The target is the ribosomal-processing cysteine protease Prp.

Target sequence: MTSAKLTSKRDEQGKITYALDIKEHADESHVCFAISTLVHTVSDMVERLESSIDINPGDVVISFTSHPDNVNEMIYARIIYTFACKMLTILEEGYPKNIKVIMP

Starting minibinder sequence: HHDDDDDDDDDEEIEAVIEFIQALDRFFKRLIAAWRRSGAPDRELFIRIFKAAIRFLKDLVREFPDNPEIRDALKRLFDILRDFKKDR

Predicted starting complex, target first:
């Protein structure tokens, strides 16, 4: 079963940090290739942002930050995060035994 | 002399949306390639993801109905889905 944790946190200056934390336990479901494709796409998208990308087998942590003084960055980061949330939620809806999405 | 209240924030939003669409183009191409390499095990999963991503994009660009780059990007994504159906 894959666990996908999605967080966003705004600090006092308006800086927003988004994080995707995806842990996978031995699962040969077709959901895995879709998650892998999404992870690599998000990694490419956030590369130009202040970001940390740590992709290992069964253990993915991606975080990226937008600064309030950069309108393009704020909009772009929010679009990426919202897209990732929607895609993972659709995977959970279709395959609830294979993936669990956590948005605390 | 002052502008007609033009706001450059729309330009920043349009640029961000276009960059996202270009990356979304790559997402679909990667997804199709991965699905084909795996022997096409779950076509319903692929179609579900593709339709949801297209719906997300249409909602995102609703405020820019006349932008030709955005319109072309939507057409390309739809063409990718249609070509996938024909190739398979």
């Amino acid at each position: 079963m894959t666990s996908a944790k999605l967080t966003s946190k705004r600090d006092e200056q308006g800086k927003i940090t988004y994080a995707l934390d995806i842990k996978e336990h031995a699962d040969e479901s077709h959901v895995c290739f879709a998650i892998s494709t999404l992870v690599h796409t998000v990694s490419d998208m956030v590369e130009r942002l202040e970001s940390s990308i740590d992709i290992n087998p069964g253990d993915v942590v991606i975080s990226f930050t937008s600064h309030p003084d950069n309108v393009n960055e704020m909009i772009y980061a929010r679009i990426i995060y919202t897209f990732a949330c929607k895609m993972l939620t659709i995977l959970e809806e279709g395959y609830p035994k294979n993936i669990k999405v956590i948005m605390p | 002399h002052h502008d007609d209240d033009d706001d450059d924030d729309d330009d920043e939003e349009i640029e961000a949306v276009i960059e996202f669409i270009q990356a979304l183009d790559r997402f679909f191409k990667r997804l199709i390639a991965a699905w084909r390499r795996s022997g096409a095990p779950d076509r319903e999963l692929f179609i579900r993801i593709f339709k949801a991503a297209i719906r997300f994009l249409k909602d995102l660009v609703r405020e820019f109905p006349d932008n030709p780059e955005i319109r072309d990007a939507l057409k390309r994504l739809f063409d990718i889905l249609r070509d996938f159906k024909k190739d398979r």

All structures and binding outcomes here are computed predictions, and none has been tested by experiment.

## Mutant 1: F27D and A53P

Problem: Does the F27D, A53P mutant enhance binding to the target?

Solution: No, predicted binding is greatly reduced, so the starting design remains the reference. In binder helix 1, Phe27 rests against target Thr37, Leu38, Thr41 and Phe83. Aspartate keeps only Thr41 and brings a negative charge near target Asp44. In helix 2, Pro53 touches target Phe83 where alanine met Met87. Lost nonpolar contact, charge repulsion and a proline-strained helix could all contribute.

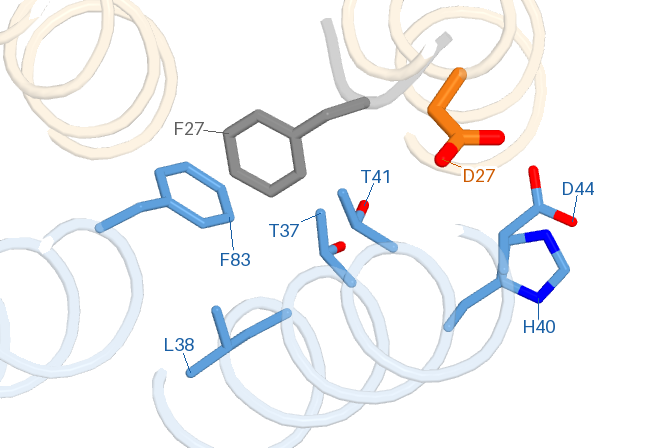
Binder F27D beside target Thr37, Leu38, Thr41, Asp44 and Phe83, with the old side chain gray, the new one orange and target residues blue. In every panel, a dashed line is a polar contact in that particular model; some don't hold up in repeat predictions, and the text doesn't count them.

## Mutant 2: F27H and D42Y

Problem: Do F27H and D42Y make the binder stick better?

Solution: No, they make predicted binding worse, and both are dropped. Binder His27 hydrogen-bonds to target Thr41 and the Thr37 backbone but leaves Leu38 and Phe83. In the binder's loop, Tyr42 gains target Phe33 while giving up the aspartate's hydrogen bond to Tyr95. The new interactions apparently do not repay the losses.

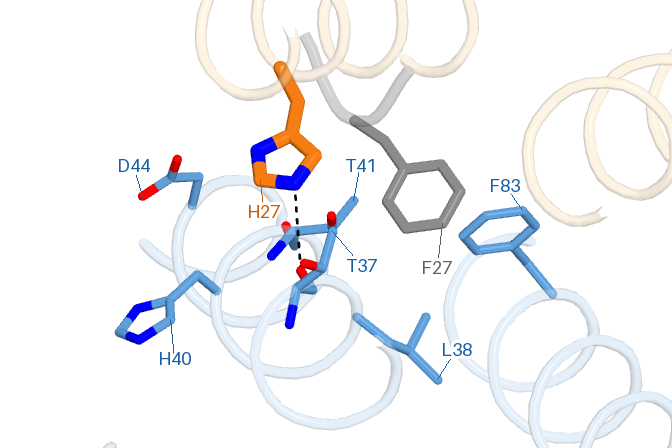
Binder F27H with target Thr37, Leu38, His40, Thr41 and Phe83.

## Mutant 3: L24F and L31D

Problem: Determine whether binding rises after L24F and L31D.

Solution: No, it is predicted to fall, and the reference stands. In binder helix 1, Phe24 keeps target Phe83 and adds Met45. Binder Asp31 hydrogen-bonds to target Thr41 but loses the leucine's contact with target Ala34. Partly burying a carboxylate may be costly, or the larger ring at position 24 may fit poorly.

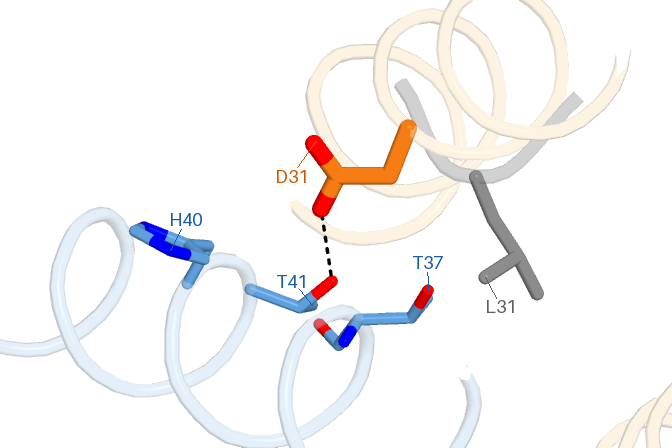
Binder L31D near target Thr37, His40 and Thr41, with the old binder laid onto the new pose.

## Mutant 4: F20I and P41D

Problem: How should the F20I, P41D mutant rank against the reference?

Solution: Far below it in predicted binding, so neither mutation is kept. In binder helix 1, Ile20 retains target Met45 and Ile79 but touches Tyr76 in place of Phe83. In the loop, Asp41 loses the proline's contact with target His30. Isoleucine may lack the reach of an aromatic ring, though the loop change could share the blame.

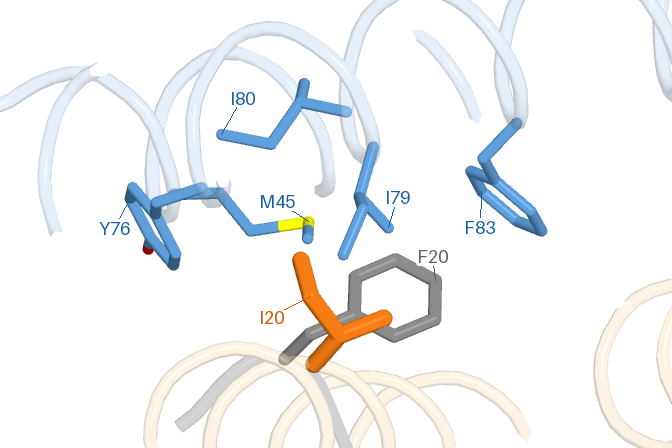
Binder F20I among target Met45, Tyr76, Ile79 and Phe83.

## Mutant 5: F27R and D42G

Problem: After F27R and D42G, does the binder attach better than before?

Solution: No, it is expected to attach about as before, and the reference is unchanged. Binder Arg27 gives up target Thr37, Leu38 and Phe83, but lies along His40 and Thr41 and forms a salt bridge with Asp44. That charge pairing plausibly compensates for the missing ring. Binder Gly42 has no lasting target contact, which suggests that the loop aspartate is dispensable.

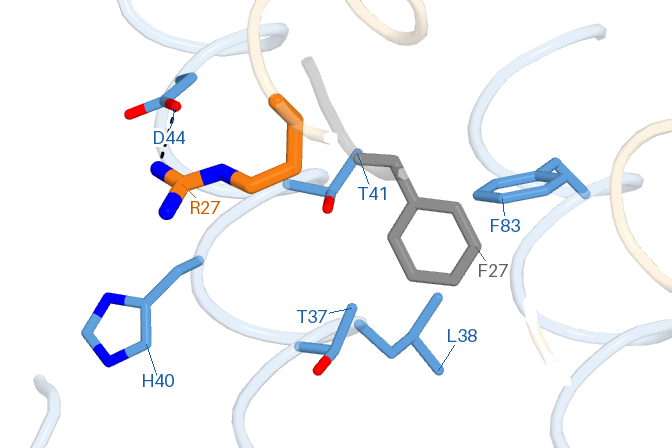
Binder F27R with target His40, Thr41, Asp44 and Phe83.

## Mutant 6: A16Y and R30Y

Problem: After A16Y and R30Y, does the binder bind more or less avidly?

Solution: Much less avidly, by prediction, and both are discarded. In binder helix 1, the small Ala16 sits against target Ile75 and Tyr76. Tyrosine leaves Ile75 and extends to target Arg48 and Asn72. Further along, binder Tyr30 touches target Thr37 but forfeits the arginine's salt bridge with Asp44. Crowding and the lost charge pair are both reasonable explanations.

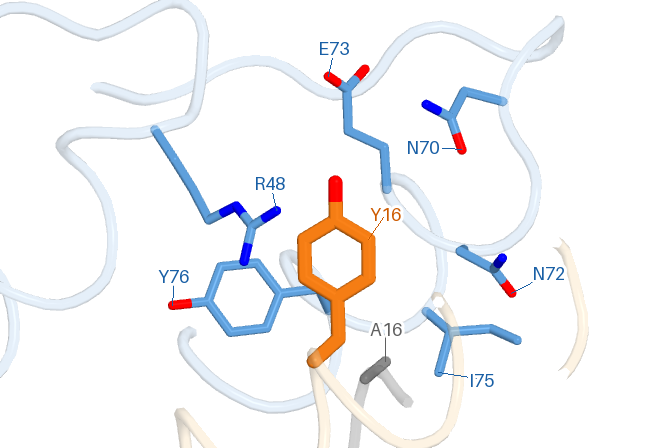
Binder A16Y beside target Arg48, Asn72, Ile75 and Tyr76.

## Mutant 7: E12Y and L60E

Problem: Does the E12Y, L60E mutant enhance binding?

Solution: No, predicted binding is essentially unaltered, and neither is adopted. Early in binder helix 1, Tyr12 still meets target Val71 and Asn72, though the backbone hydrogen bond to Asn72 disappears. In helix 2, Glu60 exchanges the leucine's contact with target Ile79 for a salt bridge with Arg78, possibly an even trade.

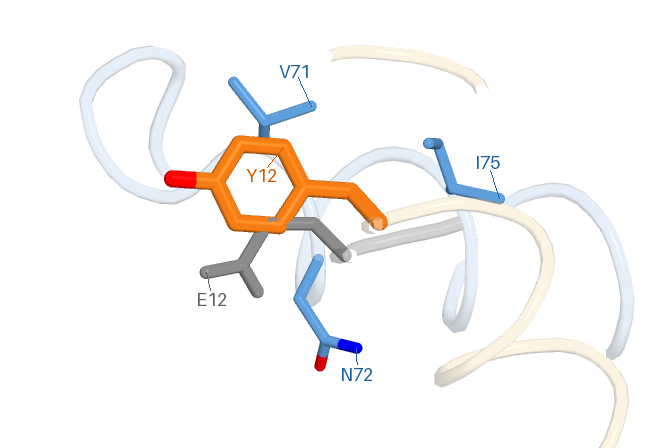
Binder E12Y near target Val71, Asn72 and Ile75.

## Mutant 8: F27D and A34V

Problem: In your view, do F27D and A34V make the binder stick better?

Solution: No, modelled binding worsens, and the reference stays. Binder Asp27 again loses target Thr37, Leu38 and Phe83 and sits near the like-charged Asp44. Later in helix 1, Val34 settles against target Phe33, which alanine only grazed. The contrast with arginine in mutant 5 suggests that charge matters at position 27.

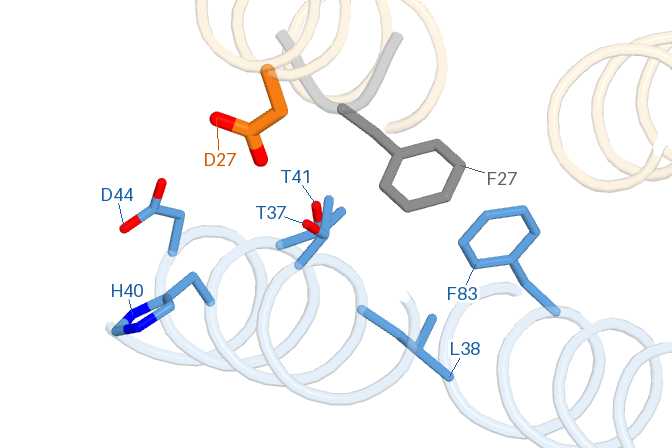
Binder F27D with target Thr37, Leu38, Thr41, Asp44 and Phe83.

## Mutant 9: A16L and L24F

Problem: Determine whether binding rises after A16L and L24F.

Solution: No, it is predicted to fall sharply, and both are rejected. In the reference, binder Ala16 touches target Ile75 and Tyr76, and binder Leu24 touches target Phe83. The mutant cannot be placed reliably on the target, so its contacts are unknown. Both mutations add bulk to the binding face of helix 1, which may keep it from seating.

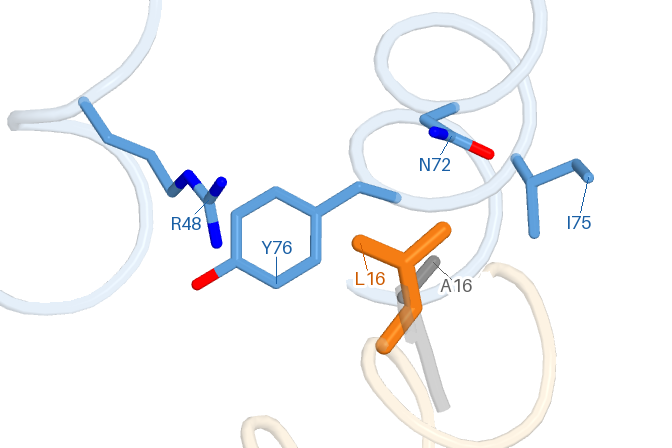
Binder A16L with target Arg48, Asn72, Ile75 and Tyr76.

## Mutant 10: W35F and P41R

Problem: Where does the W35F, P41R mutant rank against the reference?

Solution: About level in predicted binding, so the reference is retained. Neither tryptophan nor phenylalanine at position 35 of binder helix 1 steadily engages the target. In the loop, Arg41 touches target His30 as proline did. The outcome fits a largely undisturbed interface.

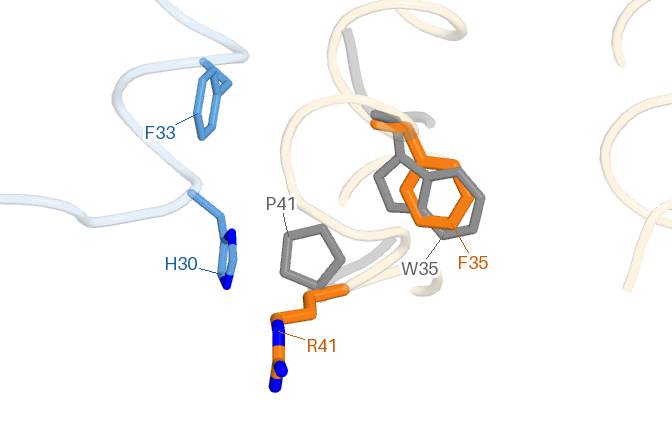
Binder P41R and W35F with target His30 and Phe33.

## Mutant 11: V17A and L31F

Problem: Can you say whether the binder attaches better after V17A and L31F?

Solution: It is expected to attach less well, and neither is kept. Position 17 of binder helix 1 only brushes target Ile79, before and after. Binder Phe31 keeps target Ala34 and Thr37 and adds Phe33, while binder Asp9 and Arg48 lose target Val71 and Ile90, respectively. Those same losses are tolerated in mutant 7, so the contacts do not readily explain the decline.

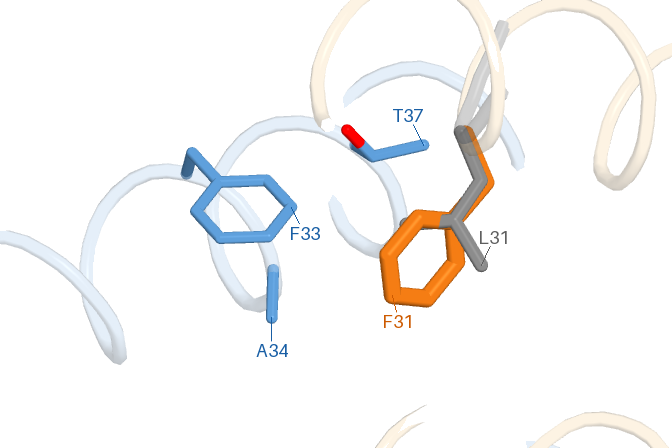
Binder L31F beside target Phe33, Ala34 and Thr37.

## Mutant 12: E15Y and L31N

Problem: After E15Y and L31N, is binding more or less avid?

Solution: Apparently neither; computed binding looks unchanged, and the reference stands. In binder helix 1, Tyr15 merely skims target Asn72, as glutamate did. Binder Asn31 keeps target Thr37 but releases target Ala34, which binder Phe46 now touches. Binder Arg30 also gains a hydrogen bond to target Thr41, so neighbors may make up for the leucine.

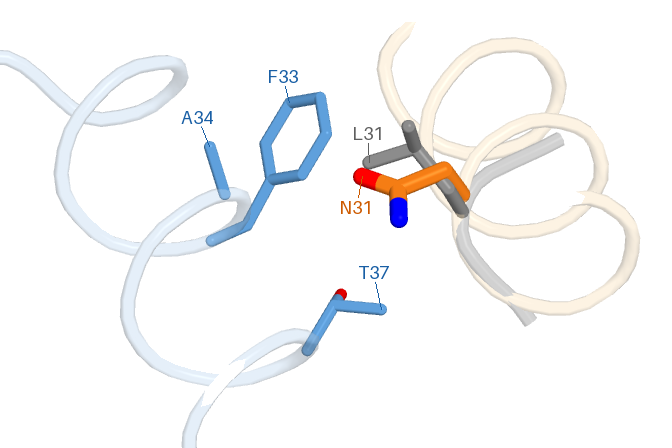
Binder L31N beside target Phe33, Ala34 and Thr37.

## Mutant 13: A34Y and R48S

Problem: Does the A34Y, R48S mutant enhance binding?

Solution: No, predicted binding is about the same, and neither is carried forward. Binder Tyr34 reaches target Phe33 and hydrogen-bonds to His30, whereas alanine hardly engaged the surface. In helix 2, Ser48 loses the arginine's contact with target Ile90. The gain and loss may cancel, or both may matter little.

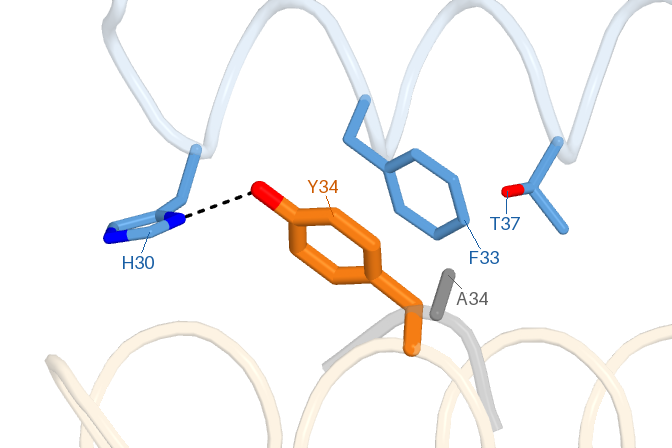
Binder A34Y with target His30, Phe33 and Thr37.

## Mutant 14: S38H and L45V

Problem: Do S38H and L45V make the binder stick better?

Solution: Yes, they improve predicted binding, and this mutant becomes the reference. Near the end of binder helix 1, His38 lies against target Phe33, where serine had no steady partner. In helix 2, Val45 preserves the leucine's contacts with target His30 and Tyr95. Binder Phe46, Arg48 and Ala52 gain target Phe33, Gly94 and Met87, respectively, although binder Asp42 loses its hydrogen bond to target Tyr95. The histidine ring may suit its aromatic neighbor, and the smaller valine may let helix 2 settle closer, but their effects cannot be separated.

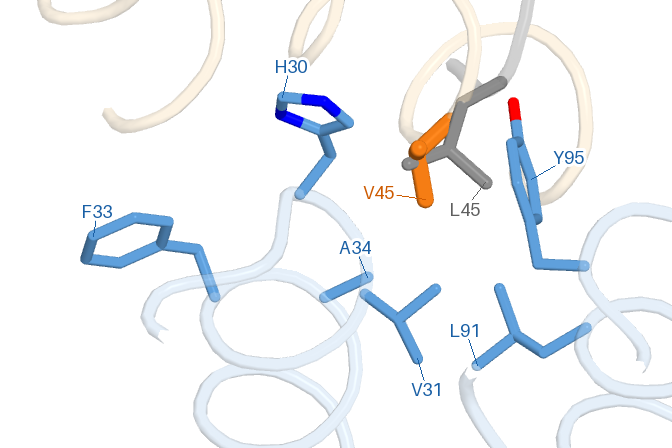
Binder L45V among target His30, Val31, Leu91 and Tyr95.

## Mutant 15: E12A and D25V

Problem: Determine whether binding rises when E12A and D25V are added to the new reference.

Solution: No, it is predicted to fall, and both are dropped. Binder Ala12 keeps the glutamate's contacts with target Val71 and Asn72, including the backbone hydrogen bond. Position 25 of helix 1 has no stable target partner in either form. Binder Asp9 and Asp42 lose target Val71 and His30, respectively, but contacts at the mutated sites offer no explanation.

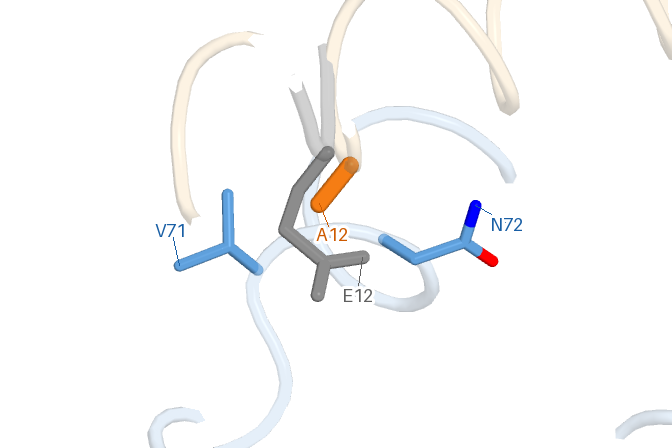
Binder E12A next to target Val71 and Asn72.

## Mutant 16: A23H and F46Y

Problem: How should the A23H, F46Y mutant rank against the reference?

Solution: Above it in predicted binding, so it takes over as the reference. In binder helix 1, His23 keeps the alanine's contact with target Met45 and extends to Asp44. In helix 2, Tyr46 leaves target Phe33 and Ala34 to touch and hydrogen-bond with His30. Binder Val45 gains target Val31, and binder Arg48 hydrogen-bonds to the backbone of target Ile90, while binder Phe20 and Asp42 lose target Tyr76 and His30. Both mutations bring a polar group to a polar target residue, and either or both may supply the benefit.

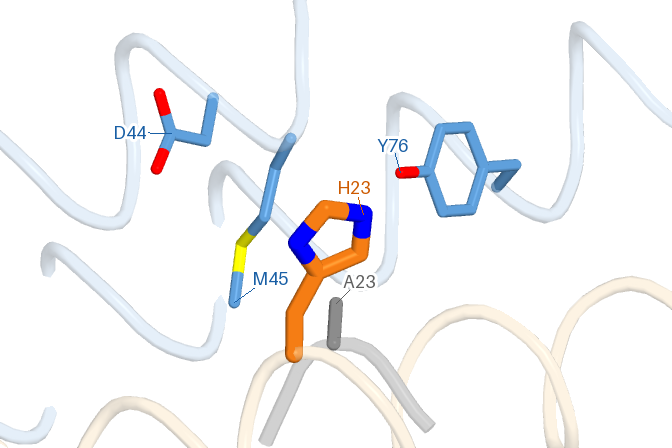
Binder A23H with target Asp44, Met45 and Tyr76.

## Mutant 17: D9F and E19Y

Problem: After D9F and E19Y, does the binder attach better than this updated reference?

Solution: No, it is expected to attach less well, and neither is kept. In binder helix 1, Phe9 makes fuller contact with target Val71 than aspartate did. Binder Tyr19 still touches target Arg48 and Tyr76, but lacks the glutamate's salt bridge to the former and hydrogen bond to the latter. Losing these polar links is a likely cause.

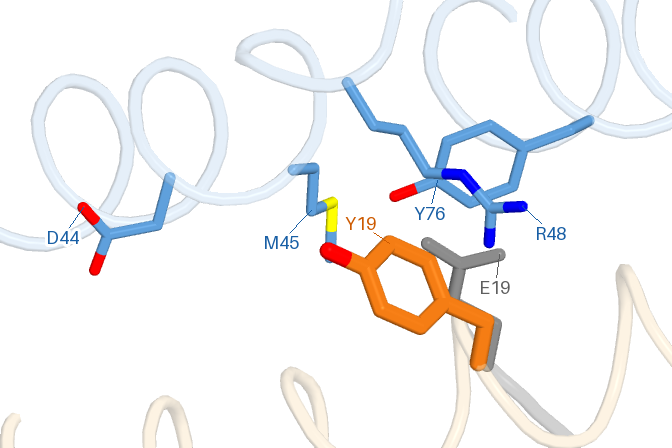
Binder E19Y near target Asp44, Met45, Arg48 and Tyr76.

## Mutant 18: E12A and A52H

Problem: After E12A and A52H, does the binder bind more or less avidly?

Solution: Neither, it seems; modelled binding is about unchanged, and the reference stays. Binder Ala12 again preserves the contacts with target Val71 and Asn72. In helix 2, His52 keeps target Ile90 but loses Met87, while binder Ala53 gains target Phe83. Since E12A is tolerated here, D25V may explain mutant 15, although the backgrounds differ.

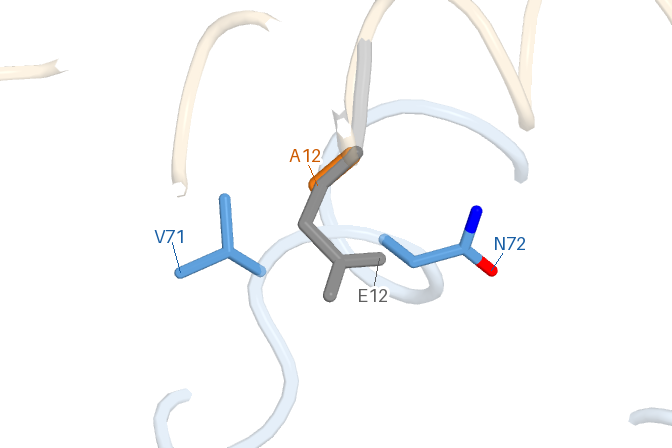
Binder E12A with target Val71 and Asn72.

## Mutant 19: E44D and L60A

Problem: Does the E44D, L60A mutant enhance binding?

Solution: No, it reduces predicted binding and is set aside. Both mutations shorten side chains in binder helix 2. Binder Asp44 loses the glutamate's glancing contact with target Tyr95, and binder Ala60 no longer reaches target Ile79. Unlike Glu60 in mutant 7, alanine offers no salt bridge in exchange, which may account for the difference.

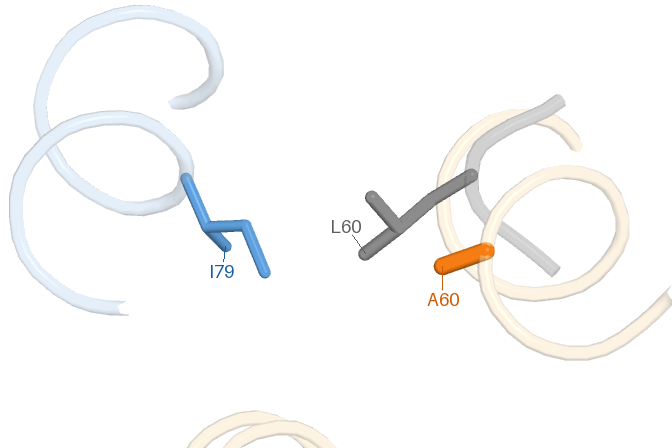
Binder L60A with target Ile79.

## The final design

The best design is mutant 16, which carries A23H, S38H, L45V and F46Y. It is predicted to bind far better than the start, and its interface is modelled with confidence.

Final sequence: HHDDDDDDDDDEEIEAVIEFIQHLDRFFKRLIAAWRRHGAPDREVYIRIFKAAIRFLKDLVREFPDNPEIRDALKRLFDILRDFKKDR

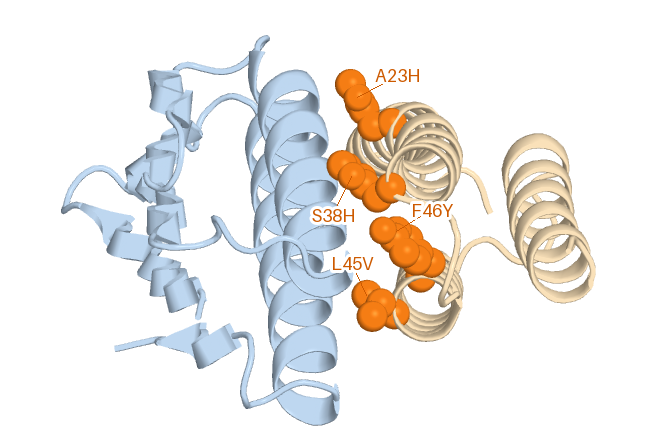
The whole final complex, with the target pale blue, the binder pale orange and side chains that differ from the start as orange spheres.

## What this target wants

Because the mutations come in pairs, preferences at single positions are inferences. The predictions favor a nonpolar face spanning two binder helices. On helix 1, Phe20, Leu24, Phe27 and Leu31 cover a target surface that includes Ala34, Leu38, Met45, Ile79 and Phe83. On helix 2, Ile49, Ala52, Ala53, Phe56 and Leu60 meet target Ile79, Phe83, Met87, Ile90 and Leu91. A small residue appears preferable at binder position 16, against target Ile75 and Tyr76.

Beside this face, the predictions favor complementary charges, with binder Glu19 opposite target Arg48 and binder Arg30 opposite target Asp44. They also favor binder His38 with Val45, around target Phe33, His30 and Tyr95, and binder His23 with Tyr46, reaching target Asp44 and His30.

On the binder, the predictions argue against aspartate or histidine at 27, bulk at 16 and 24, isoleucine at 20, aspartate or phenylalanine at 31, proline at 53, and removing the salt bridges at 19 and 30. Giving up a nonpolar contact looks tolerable when another interaction replaces it, as with binder Arg27 or Glu60, but neither exchange comes with a predicted gain.